# Changing a nanobody against an HNH nuclease domain-containing protein

The target was an HNH nuclease domain-containing protein from Actinomycetes.

Target sequence, possibly a single domain: MNNPRRLNSARRNKLRARVLATYTHCHLCGKPVDKSLAGTVLPGAPEVDEIIPVSRGGNPYAFENCQLAHRACNRLKSNHTTAWARARLAQQPPELGAGRVNETSMW

Starting nanobody, numbered sequentially rather than by an antibody scheme: QVQLQESGGGLVQAGGSLRLSCAASGSSISGNMVTWYRQAPGKQREWVATMKDSGSTTYASSVEGRFTLSRDNAKNTVYLQMNSLKPEDTAVYYCNLVADDGQYWGQGTQVTVSS

Predicted structure:
Amino acid sequence: MNNPRRLNSARRNKLRARVLATYTHCHLCGKPVDKSLAGTVLPGAPEVDEIIPVSRGGNPYAFENCQLAHRACNRLKSNHTTAWARARLAQQPPELGAGRVNETSMW
Amino acid sequence: QVQLQESGGGLVQAGGSLRLSCAASGSSISGNMVTWYRQAPGKQREWVATMKDSGSTTYASSVEGRFTLSRDNAKNTVYLQMNSLKPEDTAVYYCNLVADDGQYWGQGTQVTVSS
């Protein structure tokens, strides 16, 4: 089996490191991102959001198309616009789970 | 096409005040998130304050109570009122706007607080 992504993985890792070094807040909800959560699947973990989604022609390697978001916020946005996601998060901020976190969601 | 212009920086004595402006053209500040960052020599860029599209504001703990965001939608401008300035507030201040079509930075404005 080949590993065709080695060069692209290094490029993506460098971009992620730059995004995490440059920004401190989720550009979608406006709240801080705890970078110690990097590499986890927790809802508050840092993710790189493509401002223009790749499915809409956005460049996933351009720093100018990348921003910091919480995992939960980025997954809410999916391939929708930044404006759409911000409106949704303003109505119902995400549960980021900083303390005693119950796996049963609060609805 | 979208351009941001910071202004209002300068030299001020500790305890003084300055008001920074971030004027946008080519996109509206209403409906978009505008954030101020600052960078002192030899340090990483640091978040200062965010104006959400709703108009609500959040601040870094180091500036909360001293800095106040406001906006004037008719002038397409966000203001950062900086009171009780300290030498550690010395930095180049940048505004950042994130819209649906990308993000934009101003060129920065220098703030210097002398002791």
């Amino acid at each position: 089996m080949n590993n065709p992504r080695r060069l692209n993985s290094a490029r993506r890792n460098k971009l992620r490191a730059r995004v995490l070094a440059t920004y401190t807040h989720c550009h979608l909800c406006g709240k801080p991102v705890d970078k110690s959560l990097a590499g986890t699947v927790l809802p508050g973990a840092p993710e790189v959001d493509e401002i223009i989604p790749v499915s809409r022609g956005g460049n996933p390697y351009a720093f100018e198309n990348c921003q910091l978001a919480h995992r939960a916020c980025n997954r809410l946005k999916s391939n929708h616009t930044t404006a759409w996601a911000r409106a949704r998060l303003a109505q119902q901020p995400p549960e980021l789970g900083a303390g005693r976190v119950n796996e049963t969601s609060m609805w | 096409q979208v351009q941001l212009q910071e202004s209002g920086g300068g030299l001020v004595q500790a305890g003084g005040s300055l008001r920074l402006s971030c004027a946008a053209s080519g996109s509206s500040i209403s409906g978009n998130m505008v954030t101020w960052y600052r960078q002192a020599p030899g340090k990483q860029r640091e978040w200062v304050a965010t104006m959400k599209d709703s108009g609500s504001t959040t601040y870094a703990s180091s500036v909360e109570g001293r800095f106040t965001l406001s906006r004037d939608n008719a002038k397409n401008t966000v203001y950062l009122q900086m009171n009780s300035l300290k030498p550690e507030d010395t930095a180049v201040y940048y505004c950042n706007l994130v819209a649906d079509d990308g993000q934009y930075w101003g060129q920065g404005t220098q703030v210097t607080v002398s002791s």

All structures, and all judgments of how a change affected binding, were computed rather than measured.

## Round 1: K52R + D100E

K52R + D100E made the starting nanobody less likely to bind, by the model. Both changes, in CDR2 and CDR3 respectively, preserved charge while enlarging the side chain. Neither version had a reliable placement on the target, so contacts could not explain the decline.

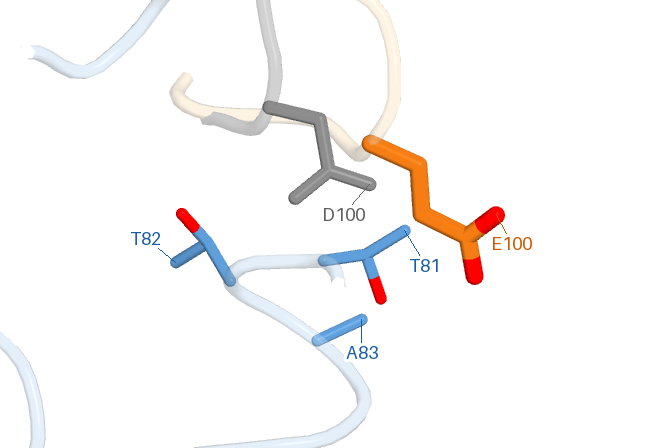
D100E is shown near target T81, T82 and A83, with the old side chain gray, the new one orange and target residues blue. Each close-up shows one of several predicted models, with close polar atoms joined by dashes; only those that persist from model to model count as bonds in the text.

## Round 2: D53L + D100Y

With D53L + D100Y, the modelled interaction was weaker than at the start. Acidic residues in CDR2 and CDR3 gave way to larger, more hydrophobic ones, but the binding geometry remained uncertain, and both changes were dropped.

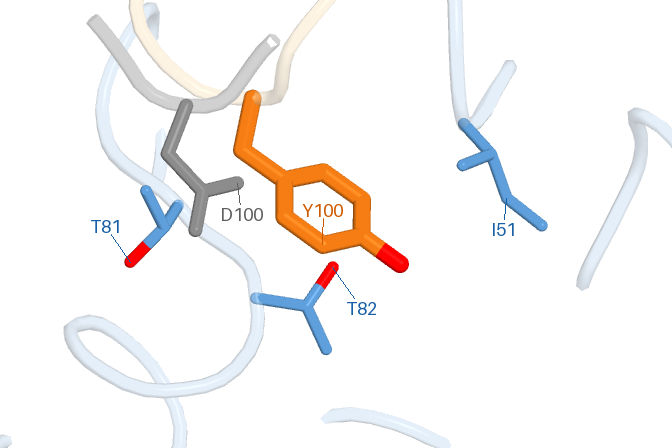
D100Y appears with target I51, T81 and T82, the old binder overlaid on the new pose.

## Round 3: M33D + D101Q

M33D + D101Q also lowered the predicted likelihood of binding. The pair added a negative charge to CDR1 and removed one from CDR3. There was still no dependable pose to interpret, and the starting sequence stayed in place.

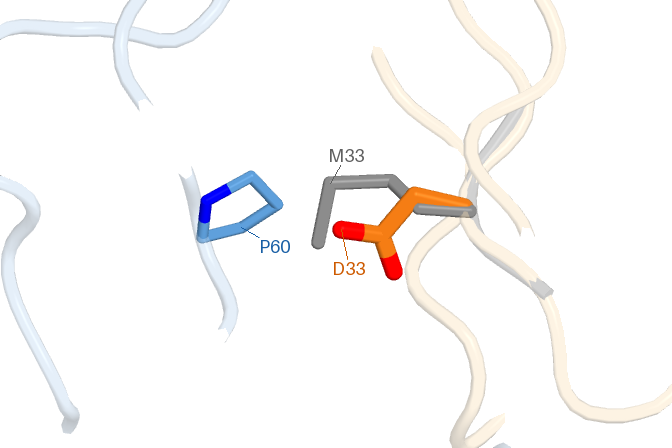
M33D appears with target P60, the old binder overlaid on the new pose.

## Round 4: M33W + V98N

M33W + V98N made the modelled interaction far stronger, giving a new best design so far. The nanobody now had a well-defined pose. In CDR1, W33 rested against target H27, C29, G30 and R86. In CDR3, N98 packed against target H27 and Q67 and hydrogen-bonded to H27, while its backbone bonded to target R86.

Tryptophan's broad ring system plausibly suited this largely loop-built surface, while asparagine offered hydrogen bonding that valine's side chain could not. Because they arrived together, this round could not divide the credit.

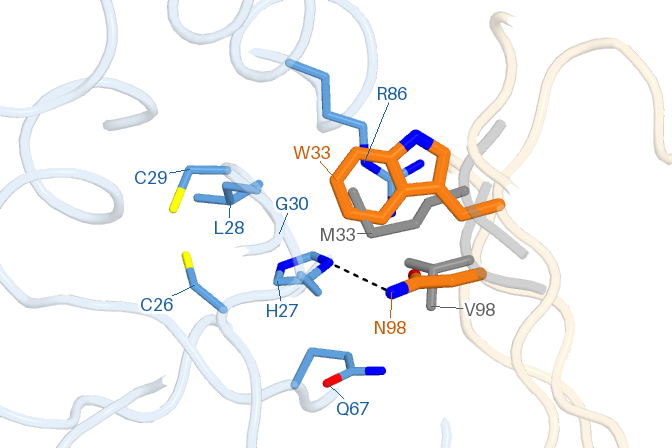
M33W + V98N is shown with target C26, H27, L28, C29, G30, Q67 and R86.

## Round 5: A99D + G102D

After A99D + G102D, the model rated binding far less likely than for the round 4 design. Both original CDR3 residues had grazed target I51, with A99 also near target T82 and G102 near target E64. The variant had no reliable pose. Placing carboxylates beside a hydrophobic isoleucine and an acidic glutamate may have been costly, as may losing glycine's flexibility.

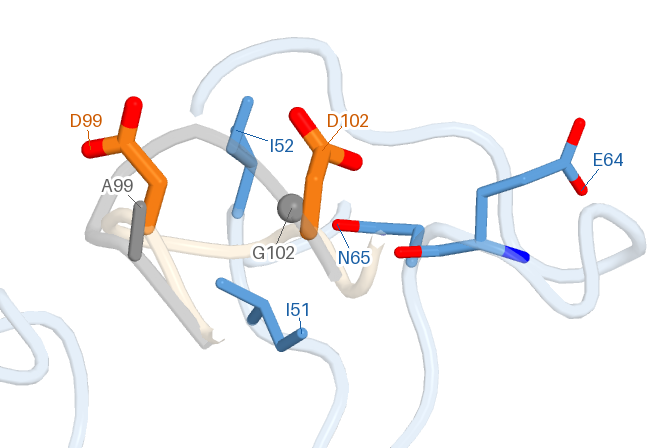
A99D + G102D is overlaid on the earlier pose beside target I51, I52, E64 and N65.

## Round 6: W33Q

W33Q alone greatly weakened the modelled interaction. Without the rings that had covered target H27, C29, G30 and R86, the nanobody could no longer be placed with confidence. This isolated the importance of W33 and suggested that a flexible, polar glutamine supplied too little packing surface.

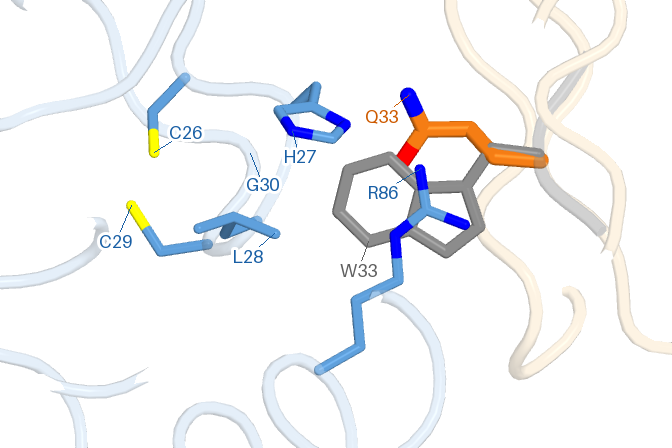
W33Q is overlaid on the earlier pose beside target C26 through G30 and R86.

## Round 7: W33Y + D101E

W33Y + D101E left the nanobody much less likely to bind, by the model. The pose again became uncertain. Binder D101 had only brushed target I51 and I52, whereas W33 had packed broadly, so tyrosine's smaller ring was the likelier culprit, although the glutamate could have contributed.

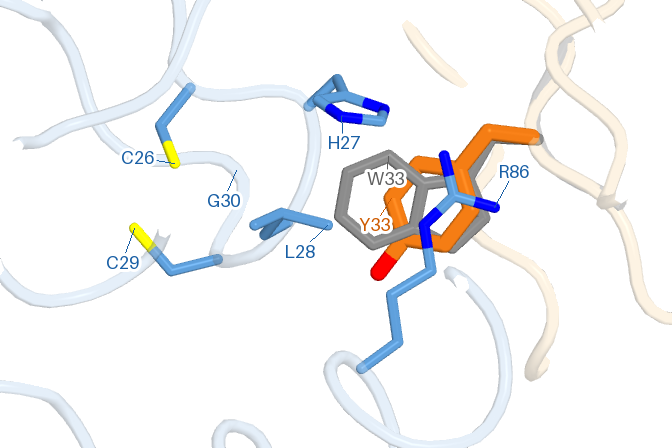
W33Y is superimposed on the earlier pose with target C26 through G30 and R86.

## Round 8: N96Y + N98Y

The modelled interaction became far weaker with N96Y + N98Y, leaving round 4's as the best design so far. In CDR3, N96 had lightly touched target Y23 and Q67, and N98 had hydrogen-bonded to target H27. Bulky tyrosines may have overcrowded this area, but no trustworthy pose remained to confirm that.

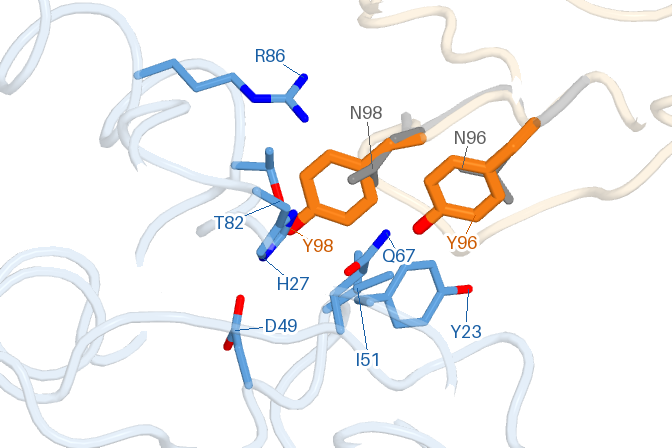
N96Y + N98Y is overlaid on the earlier pose among target Y23, H27, D49, I51, Q67, T82 and R86.

## Round 9: D101T + Q103N

D101T + Q103N strengthened the modelled interaction, and both changes were carried forward. Binder T101 skimmed target I51 and I52 just as the aspartate had. Further along CDR3, N103 kept glutamine's hydrogen bond to target Y23, its packing against target I51, E64 and Q67, and its backbone pairing with E64.

The shorter amide also gained a hydrogen bond to target Q67 and bonded to the target backbone at C66 instead of F63. A better fit at 103 was a reasonable inference, though removing the charge at 101 may also have helped.

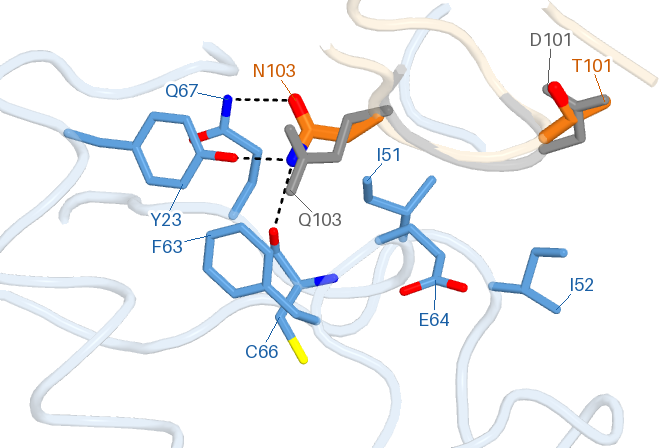
D101T + Q103N is shown with target Y23, I51, I52, F63, E64, C66 and Q67.

## Round 10: N98T + D100T

Compared with the round 9 design, N98T + D100T was less likely to bind, by the model. Binder T98 retained the packing and backbone bond of N98, but its side-chain hydrogen bond moved from target H27 to Q67, while binder N103 lost its own bond to Q67.

Binder D100 had lain against target T81 and hydrogen-bonded to the backbone of the target's helical T82 and A83; T100 merely packed against A83. A new bond from binder K52 to the target C29 backbone apparently did not compensate.

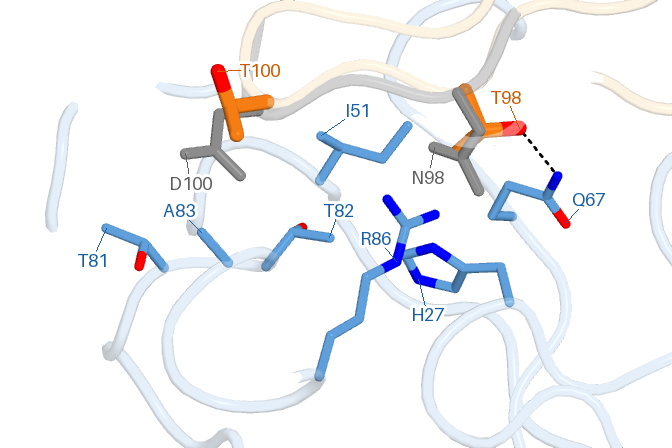
N98T + D100T is shown with target H27, I51, Q67, T81, T82, A83 and R86.

## Round 11: D100Y + N103G

D100Y + N103G sharply weakened the modelled interaction. Binder Y100 gave up aspartate's bonds to the target helix and only grazed target I51. Binder G103 kept the backbone pairing with target E64 but lost the packing and the other hydrogen bonds at that position. The backbone of binder N98 also let go of target R86. Either change could have driven the decline.

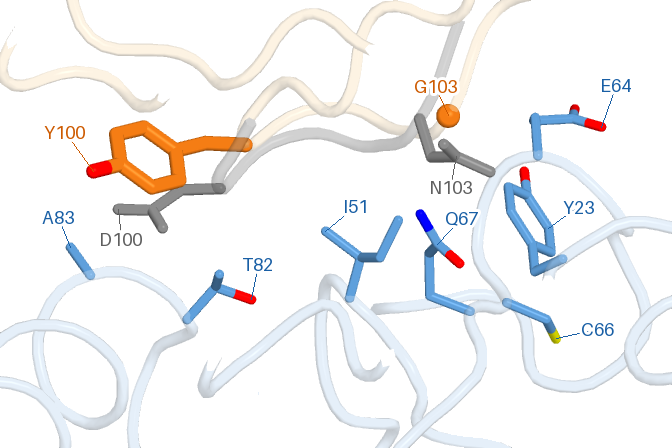
D100Y + N103G appears among target Y23, I51, E64, C66, Q67, T82 and A83.

## Round 12: N98R

Predicted binding became far less likely with N98R. The arginine still hydrogen-bonded to target H27 and now reached target T82 and I51, but it brought a positive charge close to target R86. Binder D100 lost its bonds to the helix backbone, and binder N103 lost its packing against I51. Repulsion and bulk probably outweighed the gains, which included binder W47 meeting target T24 and N103 packing against target Y23.

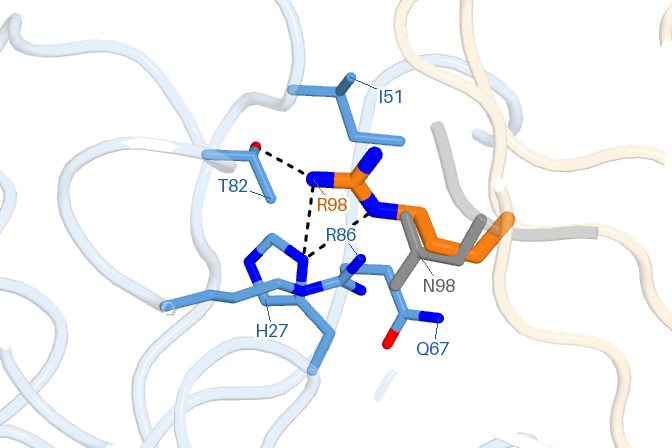
N98R is shown with target H27, I51, Q67, T82 and R86.

## Round 13: N98L + T101D

N98L + T101D produced a much weaker modelled interaction. Leucine leaned on target I51 and R86 but made none of asparagine's hydrogen bonds. Binder W33 lost contact with target C29, and binder D100 again lost its helix bonds. The restored D101 only brushed target I52 and had been tolerated in round 4, which cast more suspicion on the leucine.

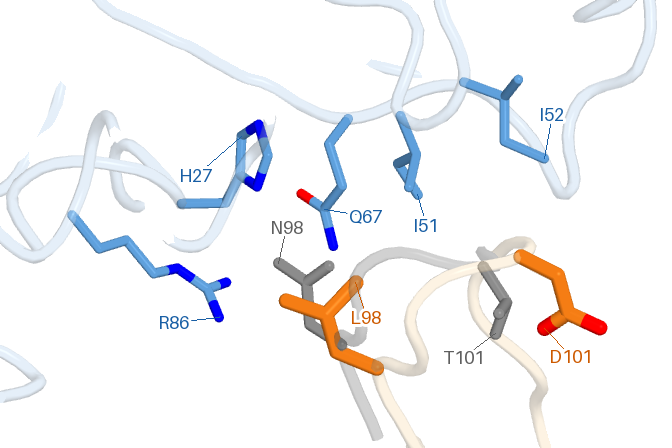
N98L + T101D appears with target H27, I51, I52, Q67 and R86.

## Round 14: N32I + T101P

N32I + T101P left the modelled interaction about unchanged, so the round 9 design was kept. In CDR1, I32 lacked even the faint contact that N32 had made with target R86. Binder P101 settled against target I52, while binder W47 and D100 gained packing with target T24 and T82, respectively. However, binder N103 lost its backbone pairing with target E64, so gains and losses may have cancelled.

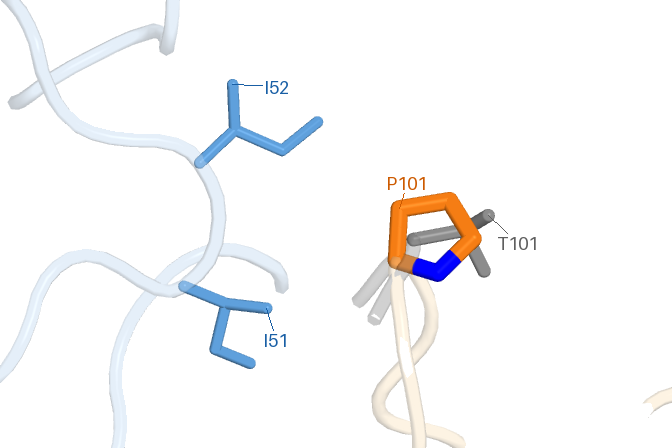
T101P is shown beside target I51 and I52.

## Round 15: N103T

N103T made binding more likely, by the model, and this variant became the best design so far. Threonine preserved the hydrogen bonds to target Y23 and Q67, the packing against target I51, E64 and Q67, and the backbone pairing with E64. The bond to the target C66 backbone disappeared, while binder W33 gained contact with target L28.

Threonine's branched side chain may have held its hydroxyl in place with less flexibility, though the contacts alone did not settle why it did better.

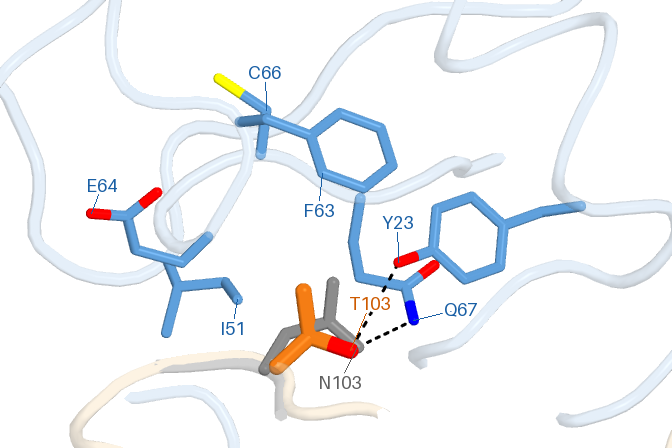
N103T is shown with target Y23, I51, F63, E64, C66 and Q67.

## Round 16: N96I + N98G

Against the round 15 design, N96I + N98G made the modelled interaction far weaker. No dependable pose survived. Glycine removed the side chain that had engaged target H27 and Q67, while isoleucine put a branched hydrophobic group where N96 had skirted target Y23 and Q67. Their effects could not be separated.

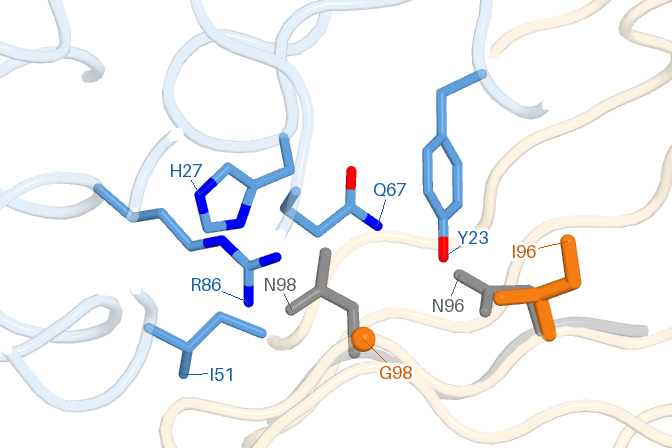
N96I + N98G is overlaid on the earlier pose beside target Y23, H27, I51, Q67 and R86.

## The resulting design

The best design overall came from round 15 and carried M33W + V98N + D101T + Q103T. It had a confidently predicted interface and was, by the model, far more likely to bind than the start.

Final sequence: QVQLQESGGGLVQAGGSLRLSCAASGSSISGNWVTWYRQAPGKQREWVATMKDSGSTTYASSVEGRFTLSRDNAKNTVYLQMNSLKPEDTAVYYCNLNADTGTYWGQGTQVTVSS

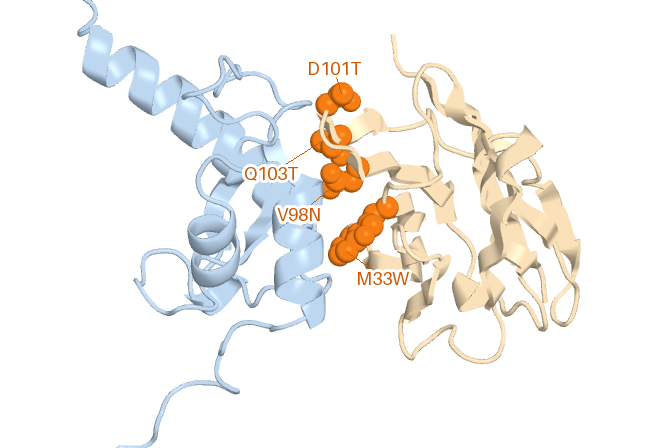
The whole final complex is shown with the target pale blue, the binder pale orange and side chains that differ from the start as orange spheres.

## What the predictions favored

The predictions favored a broad aromatic residue in CDR1 together with compact polar residues in CDR3. Binder position 33 did best with tryptophan, spanning target H27 through G30 and R86. Position 98 preferred asparagine, bonding to target H27; position 100 aspartate, bonding to the target backbone at T82 and A83; and position 103 threonine, linking target Y23 and Q67. Framework aromatics, never varied, completed the interface: Y37 against target Y23, W47 against target H25, and W105 against target T22 and Y23.

Binder position 101 appeared more forgiving. The changes to avoid, several tested only in pairs, were smaller side chains at 33, acids at 99 and 102, tyrosine or isoleucine at 96, glycine at 103, and replacements of D100 or N98, especially those that cost D100 its predicted hold on the target helix.